# Shaping a minibinder for a RimI-like acetylase

The target is a ribosomal protein S18 acetylase RimI-like enzyme from Alphaproteobacteria.

Target sequence: MTLKSATPIPALTHAASLGISLREMTARDMQFLAQVYRSTREEELALTPWNEDQKHAFISMQFRAQHEHYQAHYPDALWLIIQRSGEAIGRLYLERWQSEHRIIDIALLPAHRGAGIGGAILRDLTDEASAANKAVGIHVEKANPAMALYHRLGFVTVEDKGVYDLLRRSTDAKAIR

Starting binder: MLEEILEEFEEVYDEKLEEHEKTGLGELFEKKYEEFRKMMRRKYRENPDMPGSLIRSFLRSFLLAFK

Computed backbone of the complex, before any changes:
């Protein structure tokens, strides 16, 4: 098995205090990652007249399309599993660019949302980028309930991309007063 | 109803296709969108009473998957 290994996994401090760690994705995580993806679309699925097999088939097609796109579009990304006390609870996809760290995707299973975990991870990621004098960028769906959290962390909308916005947090070197 | 909604999304689709062509991924995006449309047409024929708001939500979710 060939492992991707050019860049270090982010060090966590805020998130580590909540029992959070990161590891690299492997092929054995695909079923888990499909579960994470489905969890972000459950409200839509609940409105369909479909049975579970039909919902599973639809979501599997969508997950596979997203996964293939991410792999092709972000070839140097870190594909990370978010863990709480050793148990997989979400995904974090990140690519470090020359002037910006791009958070491609961050998602937690529903049972782990609303407990400050996402905010702690984001603080650790923005702290890392600030130490490297880089911005942080993320595409956020317009209806995402975490939009207020991004704004509190200093992200601002820099581009309307239709169904989602590009948000960016400037380097602390530029914002330090 | 489905075809009218697909027409509503033509501009967003064209913008995304153009974006992915710049990175060499236009053919992949185009193929996946065609597969998605074929599946949506099949689902709509099976359930013509599907609400337009739900169809729009699925289209937005598809485009979001290609961010």
């Amino acid at each position: 098995m060939t492992l991707k290994s050019a860049t270090p996994i982010p060090a966590l401090t805020h998130a580590a205090s909540l029992g959070i760690s990161l590891r690299e994705m492997t092929a054995r995580d695909m079923q888990f990652l499909a579960q994470v993806y489905r969890s972000t679309r459950e409200e839509e699925l609940a409105l369909t007249p479909w049975n579970e097999d039909q919902k599973h088939a639809f979501i599997s097609m969508q997950f596979r399309a997203q996964h293939e796109h991410y792999q092709a579009h972000y070839p140097d990304a870190l594909w990370l599993i978010i863990q709480r006390s050793g148990e997989a609870i979400g995904r974090l996809y990140l690519e470090r660019w020359q002037s910006e760290h791009r958070i491609i995707d961050i998602a937690l299973l529903p049972a782990h949302r609303g407990a400050g975990i996402g905010g702690a991870i984001l603080r650790d990621l923005t702290d890392e980028a600030s130490a490297a004098n880089k911005a942080v960028g993320i595409h956020v769906e317009k209806a995402n309930p975490a939009m207020a959290l991004y704004h509190r962390l200093g992200f601002v909308t820099v581009e309307d991309k239709g169904v989602y916005d590009l948000l960016r947090r400037s380097t602390d070197a530029k914002a330090i007063r | 109803m489905l075809e009218e909604i697909l027409e509503e999304f033509e501009e967003v689709y064209d913008e995304k296709l153009e974006e992915h062509e710049k990175t060499g991924l236009g053919e992949l995006f185009e193929k996946k969108y065609e597969e998605f449309r074929k599946m949506m047409r099949r689902k709509y024929r099976e359930n013509p009473d599907m609400p337009g708001s739900l169809i729009r939500s699925f289209l937005r979710s598809f485009l979001l998957a290609f961010k």

All structures and effects here come from computing and comparing predicted complexes, and none was measured.

## Around target W50 and the binder's tail

Is L25F+M50F+K67R beneficial, detrimental or neutral? In the starting binder, our first parent, L25 rests on target A72 and H73, and M50 on target W50. The terminal K67 forms a salt bridge with target D105, lies against H139 and Y164, and hydrogen-bonds to H69, Y70, Y74 and I104.

Detrimental, by prediction, so the parent stays. This candidate cannot be placed reliably on the target, and no single mutation can be blamed.

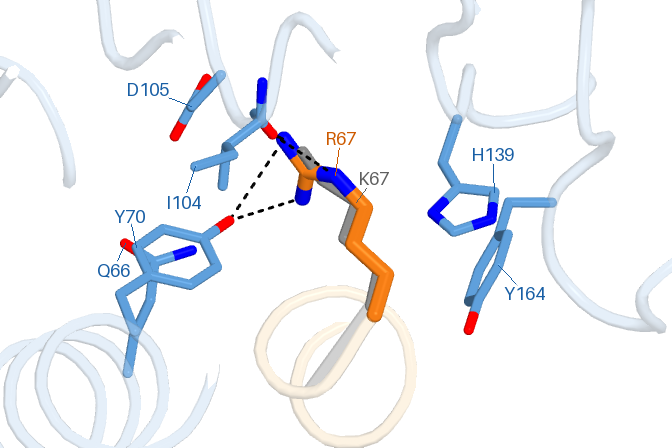
Binder K67R, old side chain gray and new orange, with target Q66, Y70, I104, D105, H139 and Y164 in blue. These views use one predicted model apiece and draw its polar contacts as dashes; a bond that most other predictions lack is treated as absent in the text.

Is K43E favourable or unfavourable for binding? Binder K43, on helix 2, leans against target W50.

It is predicted to be unfavourable and is dropped. No dependable bound arrangement emerges, but a carboxylate may be a poorer neighbour for the tryptophan ring than lysine's long hydrocarbon stem.

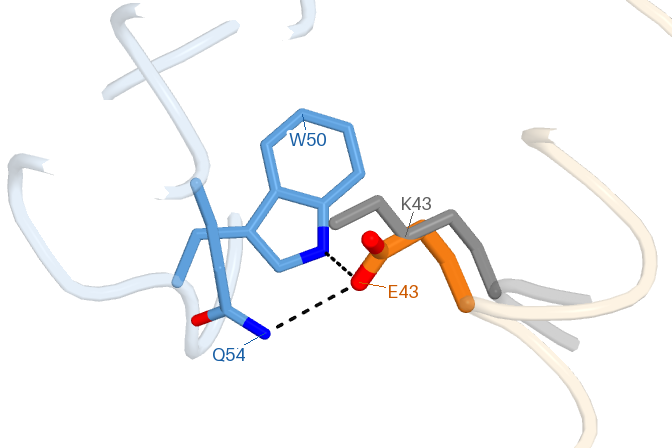
Binder K43E beside target W50 and Q54.

Which way does binding move with K31R+F58L? Binder K31, on helix 2, has no lasting target contact, while binder F58, on helix 3, meets target E44, T48, W50 and F58.

Upward, in the prediction, and this candidate becomes the parent. R31 still has no steady partner. L58 gives up target T48, keeps the other contacts and adds a backbone hydrogen bond to E44, while binder M50 reaches target P49. The smaller leucine may fit better, although neither mutation is tested alone.

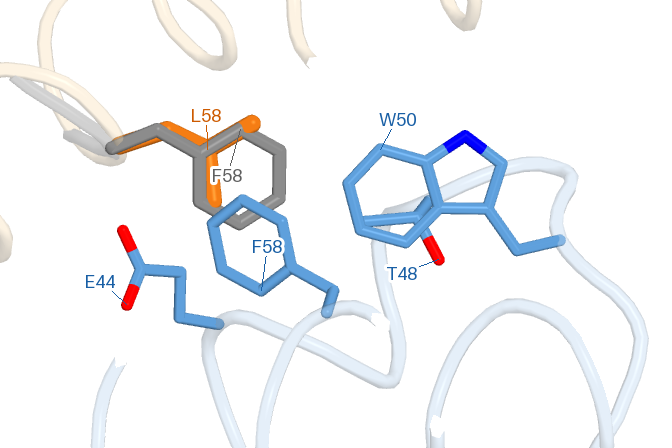
Binder F58L among target E44, T48, W50 and F58.

If the parent acquires K43L, replacing the lysine that lies against target W50, where would binding go?

Sharply upward, the model predicts, and K43L is carried forward. Leucine keeps target W50 and adds Q54 and F58, while binder M39 gains target A57. A nonpolar side chain of this shape probably suits the aromatic patch because it covers the rings without burying a charge. The gain comes despite lost hydrogen bonds from binder K16 and K67.

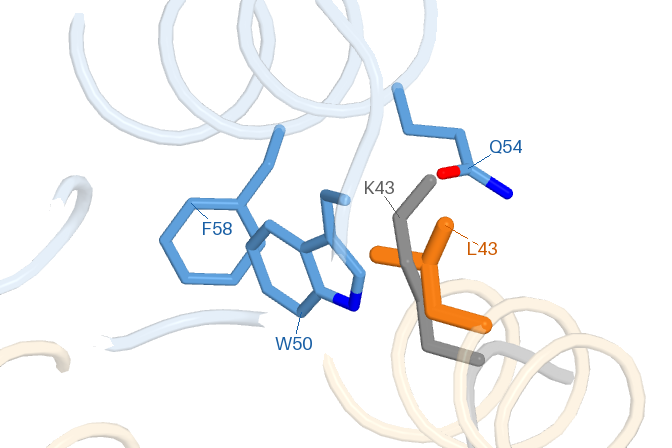
Binder K43L with target W50, Q54 and F58.

## Along binder helices 2 and 3

Is M39I+S61G+A65L bad news for binding? Binder M39, on helix 2, touches target A57, F58 and M61. On helix 3, S61 hydrogen-bonds to target E44 and A65 sits against target Q66.

No, the prediction is neutral, and the parent is retained. I39 loses target M61 and G61 loses the hydrogen bond, while L65 spreads across target Y37, Q62 and Q66. The gains and losses may cancel.

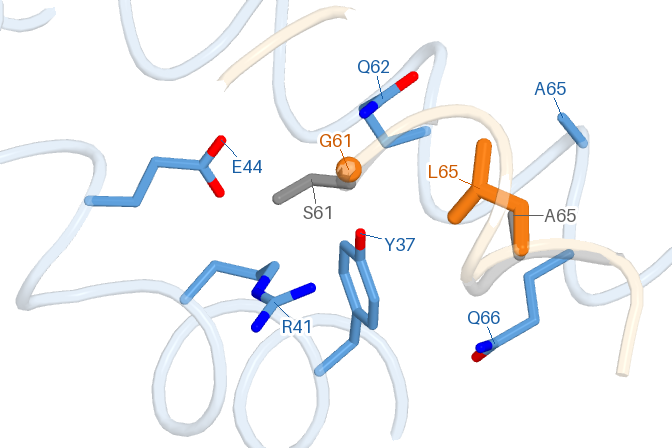
Binder S61G+A65L with target Y37, R41, E44, Q62, A65 and Q66.

Is any binding lost with F36M+S57N+L64I? Binder F36 covers target F58, M61 and Q62, S57 hydrogen-bonds to target E44, and L64 nestles against target E141, V163 and Y164.

Yes, predicted binding declines, and the candidate is set aside. M36 loses target Q62, N57 finds no stable partner, and I64 no longer reaches target Y164. Any of these losses could contribute.

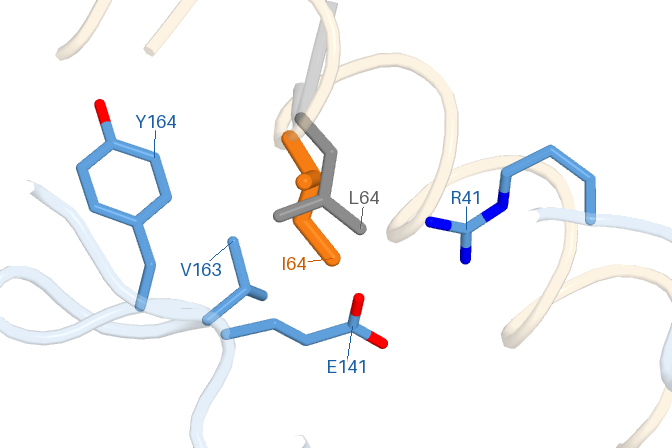
Binder L64I near target R41, E141, V163 and Y164.

## Binder helix 1 and the edges of the interface

Which label fits E19Y: beneficial, detrimental or neutral? Binder E19, on helix 1, forms a salt bridge with target K161.

Neutral, as modelled, so E19 stays. Tyrosine gives up the bridge and only grazes target H73. The charge pair probably adds little, as is common where water competes for both partners.

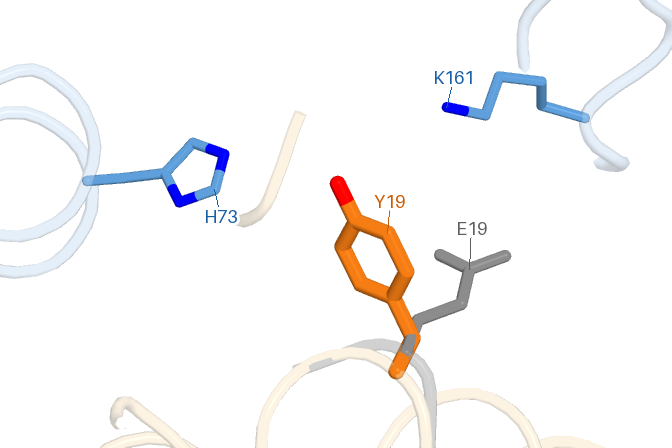
Binder E19Y with target H73 and K161.

Does M50Y favour or disfavour binding? Binder M50, in the loop before helix 3, contacts target P49 and W50.

Neither: predicted binding is about the same, and methionine is kept. Tyrosine holds on to target P49 but loses W50, so a ring seems to offer no advantage over the flexible methionine.

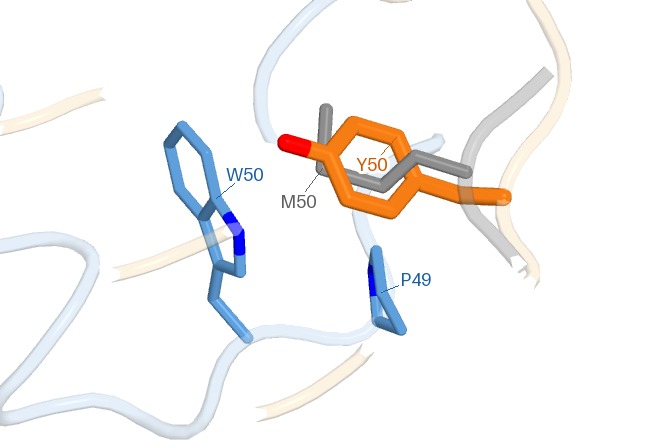
Binder M50Y beside target P49 and W50.

In which direction does K32Y+L63E take binding? Binder K32, on helix 2, lies along target A65 and E68 and forms a salt bridge with the latter. Binder L63, on helix 3, touches target V163.

Downward, by prediction, leaving the parent in place. Y32 keeps both neighbours and adds target R64, but trades the bridge for a hydrogen bond. E63 puts a charge against the nonpolar target V163. Either change could be costly, and binder F66 and K67 also lose backbone hydrogen bonds.

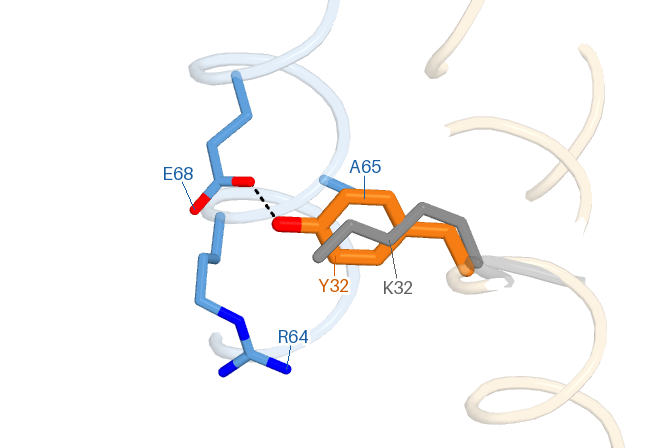
Binder K32Y with target R64, A65 and E68.

Suppose the parent takes on H20N, at a helix 1 position that only brushes target H69. Where would binding move?

Probably nowhere: the prediction stays flat, and the mutation is not kept. Asparagine is just as loosely associated with target H69, which suggests a marginal position. Contacts gained elsewhere bring no clear benefit.

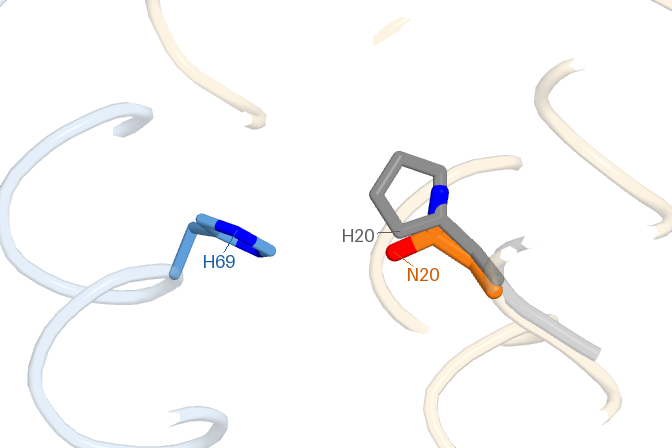
Binder H20N near target H69.

Does K16R+E35A+K67R spell trouble for binding? Binder K16 hydrogen-bonds to the backbone of target K161, and E35 skims target M61. Binder K67 pairs with target D105, rests on H139 and Y164, and makes a backbone hydrogen bond to Y74.

Yes, predicted binding suffers badly, and the parent stands. R16 has no steady contact, A35 still skims target M61, and R67 keeps lysine's partners while adding hydrogen bonds to target Y70 and Y164. Binder E19, L64 and A65 lose contacts, perhaps because a bulkier arginine shifts the fit. Both candidates containing K67R fare worse, though neither isolates it.

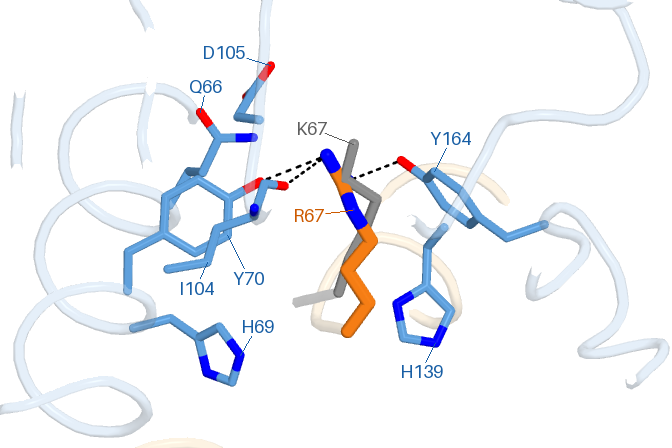
Binder K67R among target Q66, H69, Y70, I104, D105, H139 and Y164.

## The binder loop facing target P49

Does T23I+N47H+S57I cost any binding? Binder T23, on helix 1, touches target H73, the loop residue N47 touches target P49, and S57, on helix 3, hydrogen-bonds to target E44.

No, binding is predicted to improve, making this the new parent. I23 keeps target H73, and I57 replaces the hydrogen bond with packing against target E44. H47 keeps target P49, adds W50 and hydrogen-bonds to Q54. Histidine's ability to both pack and bond is a plausible reason, but the credit belongs to the set.

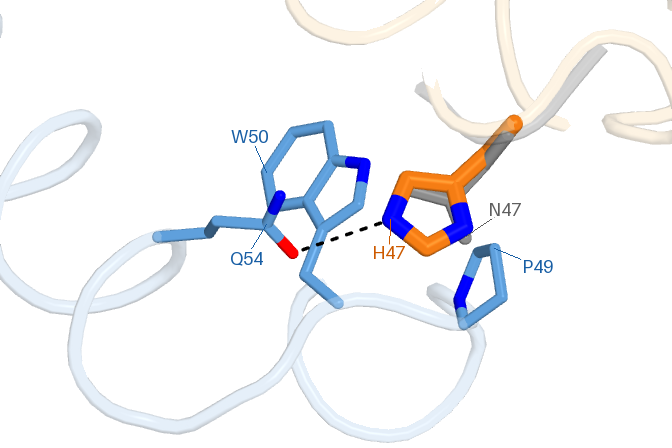
Binder N47H with target P49, W50 and Q54.

Would you call M50F+R60N+F62Y beneficial, detrimental or neutral? Binder M50 lies on target P49 and W50. On helix 3, R60 leans on target V163 and F62 hardly reaches target Q62.

Strongly detrimental, in the prediction, so none is adopted. The modelled complex is too uncertain for its contacts to explain why. The earlier candidate containing M50F was also hard to place, which casts suspicion on that mutation without proving it responsible.

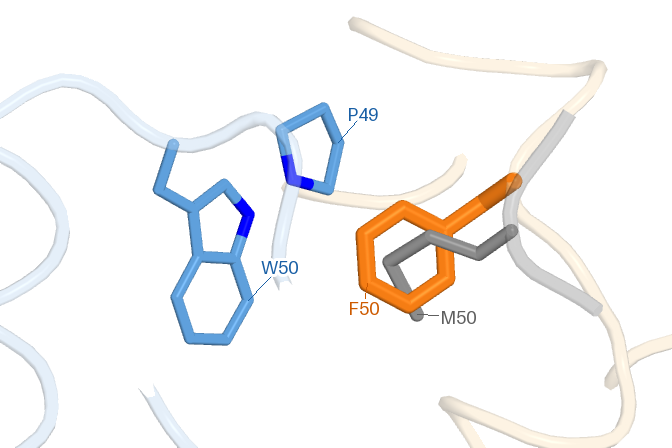
Binder M50F beside target P49 and W50.

## The C-terminal turns of binder helix 3

Is L64A favourable or unfavourable? Binder L64 sits against target E141, V163 and Y164.

Unfavourable for predicted binding, so leucine remains. Alanine still touches target E141 and V163 but loses Y164, as isoleucine did earlier. Leucine's length and shape probably matter for reaching that ring.

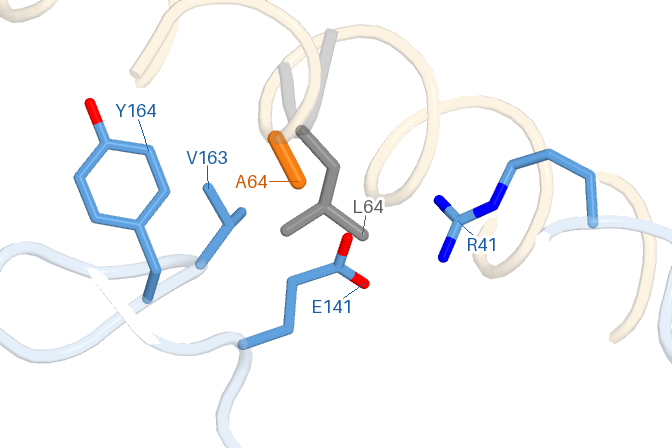
Binder L64A with target R41, E141, V163 and Y164.

Which way does binding shift with L43I+A65V? Binder L43 now contacts target W50 and Q54, while binder A65 touches target Q66 and makes a backbone hydrogen bond to it.

Downward, as computed, and the parent is unchanged. I43 keeps only target W50, while V65 touches target A65 and Q66 without the hydrogen bond. Both new side chains branch close to the backbone, which may fit these helical sites poorly, though their effects cannot be separated.

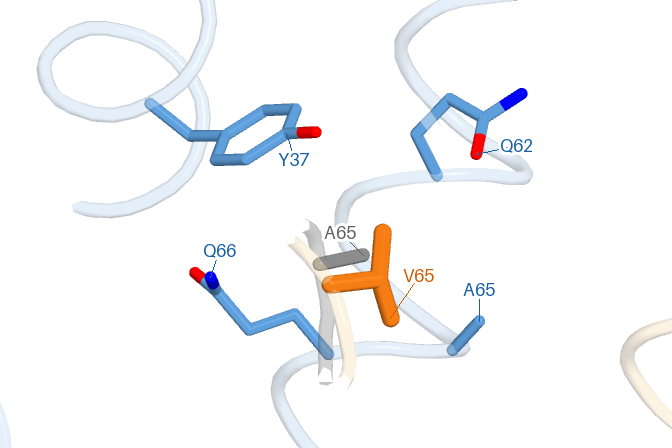
Binder A65V among target Y37, Q62, A65 and Q66.

If F62H replaces the binder phenylalanine that lightly brushes target Q62, where would binding head?

Downward, the model predicts, so phenylalanine is retained. Histidine gains a hydrogen bond to target Q62, but binder S61 and A65 lose their backbone hydrogen bonds and L63 leaves target V163. The new bond may not repay that disturbance.

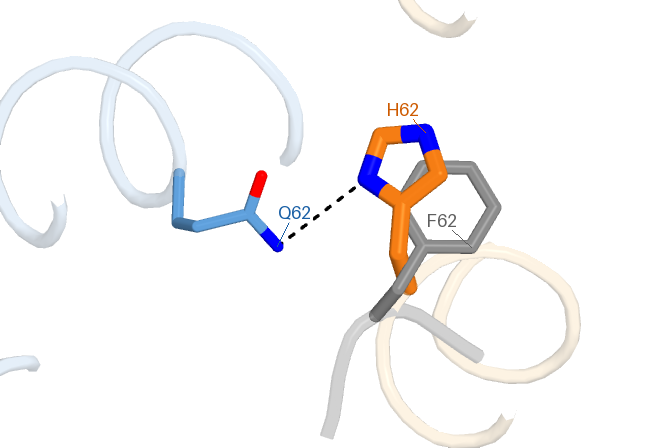
Binder F62H next to target Q62.

## What the target wants from a binder

The best design carries T23I+K31R+K43L+N47H+S57I+F58L. Its interface is confidently modelled, and its predicted binding is far better than the starting binder's.

Final sequence: MLEEILEEFEEVYDEKLEEHEKIGLGELFERKYEEFRKMMRRLYREHPDMPGSLIRILLRSFLLAFK

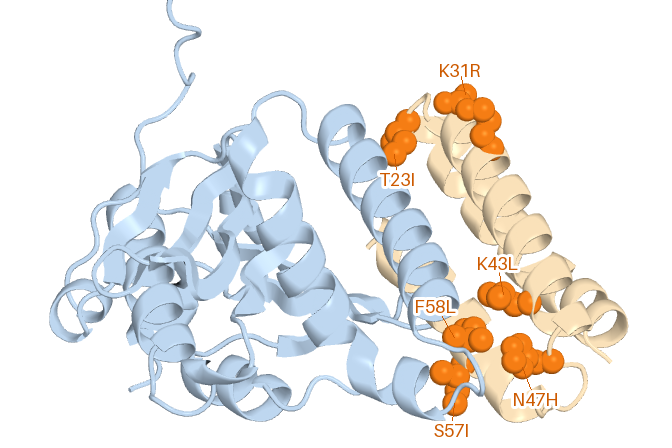
The whole final complex, with the target pale blue, the binder pale orange and side chains that differ from the start as orange spheres.

Above all, the predictions favour nonpolar cover around target W50 and F58. Leucine at binder position 43 has the clearest support, with F36, M39, M50 and L58 completing the patch. At its edge, binder H47 offers both a ring and a hydrogen bond to target Q54, although it was tested only together with I23 and I57.

Across the interface, they favour leucine at binder position 64 to reach target Y164, and phenylalanine over histidine at 62. The best design also keeps binder K32 and K67 opposite target E68 and D105, and L63 against target V163.

In the binder, the predictions argue against a charge at 43, especially glutamate, and against shrinking 64 to alanine. K67R, M50F and beta-branched residues at 43 and 65 deserve caution, on evidence from combined mutations only. An added hydrogen bond does not by itself raise predicted binding, so judge each one alongside the contacts that are lost around it.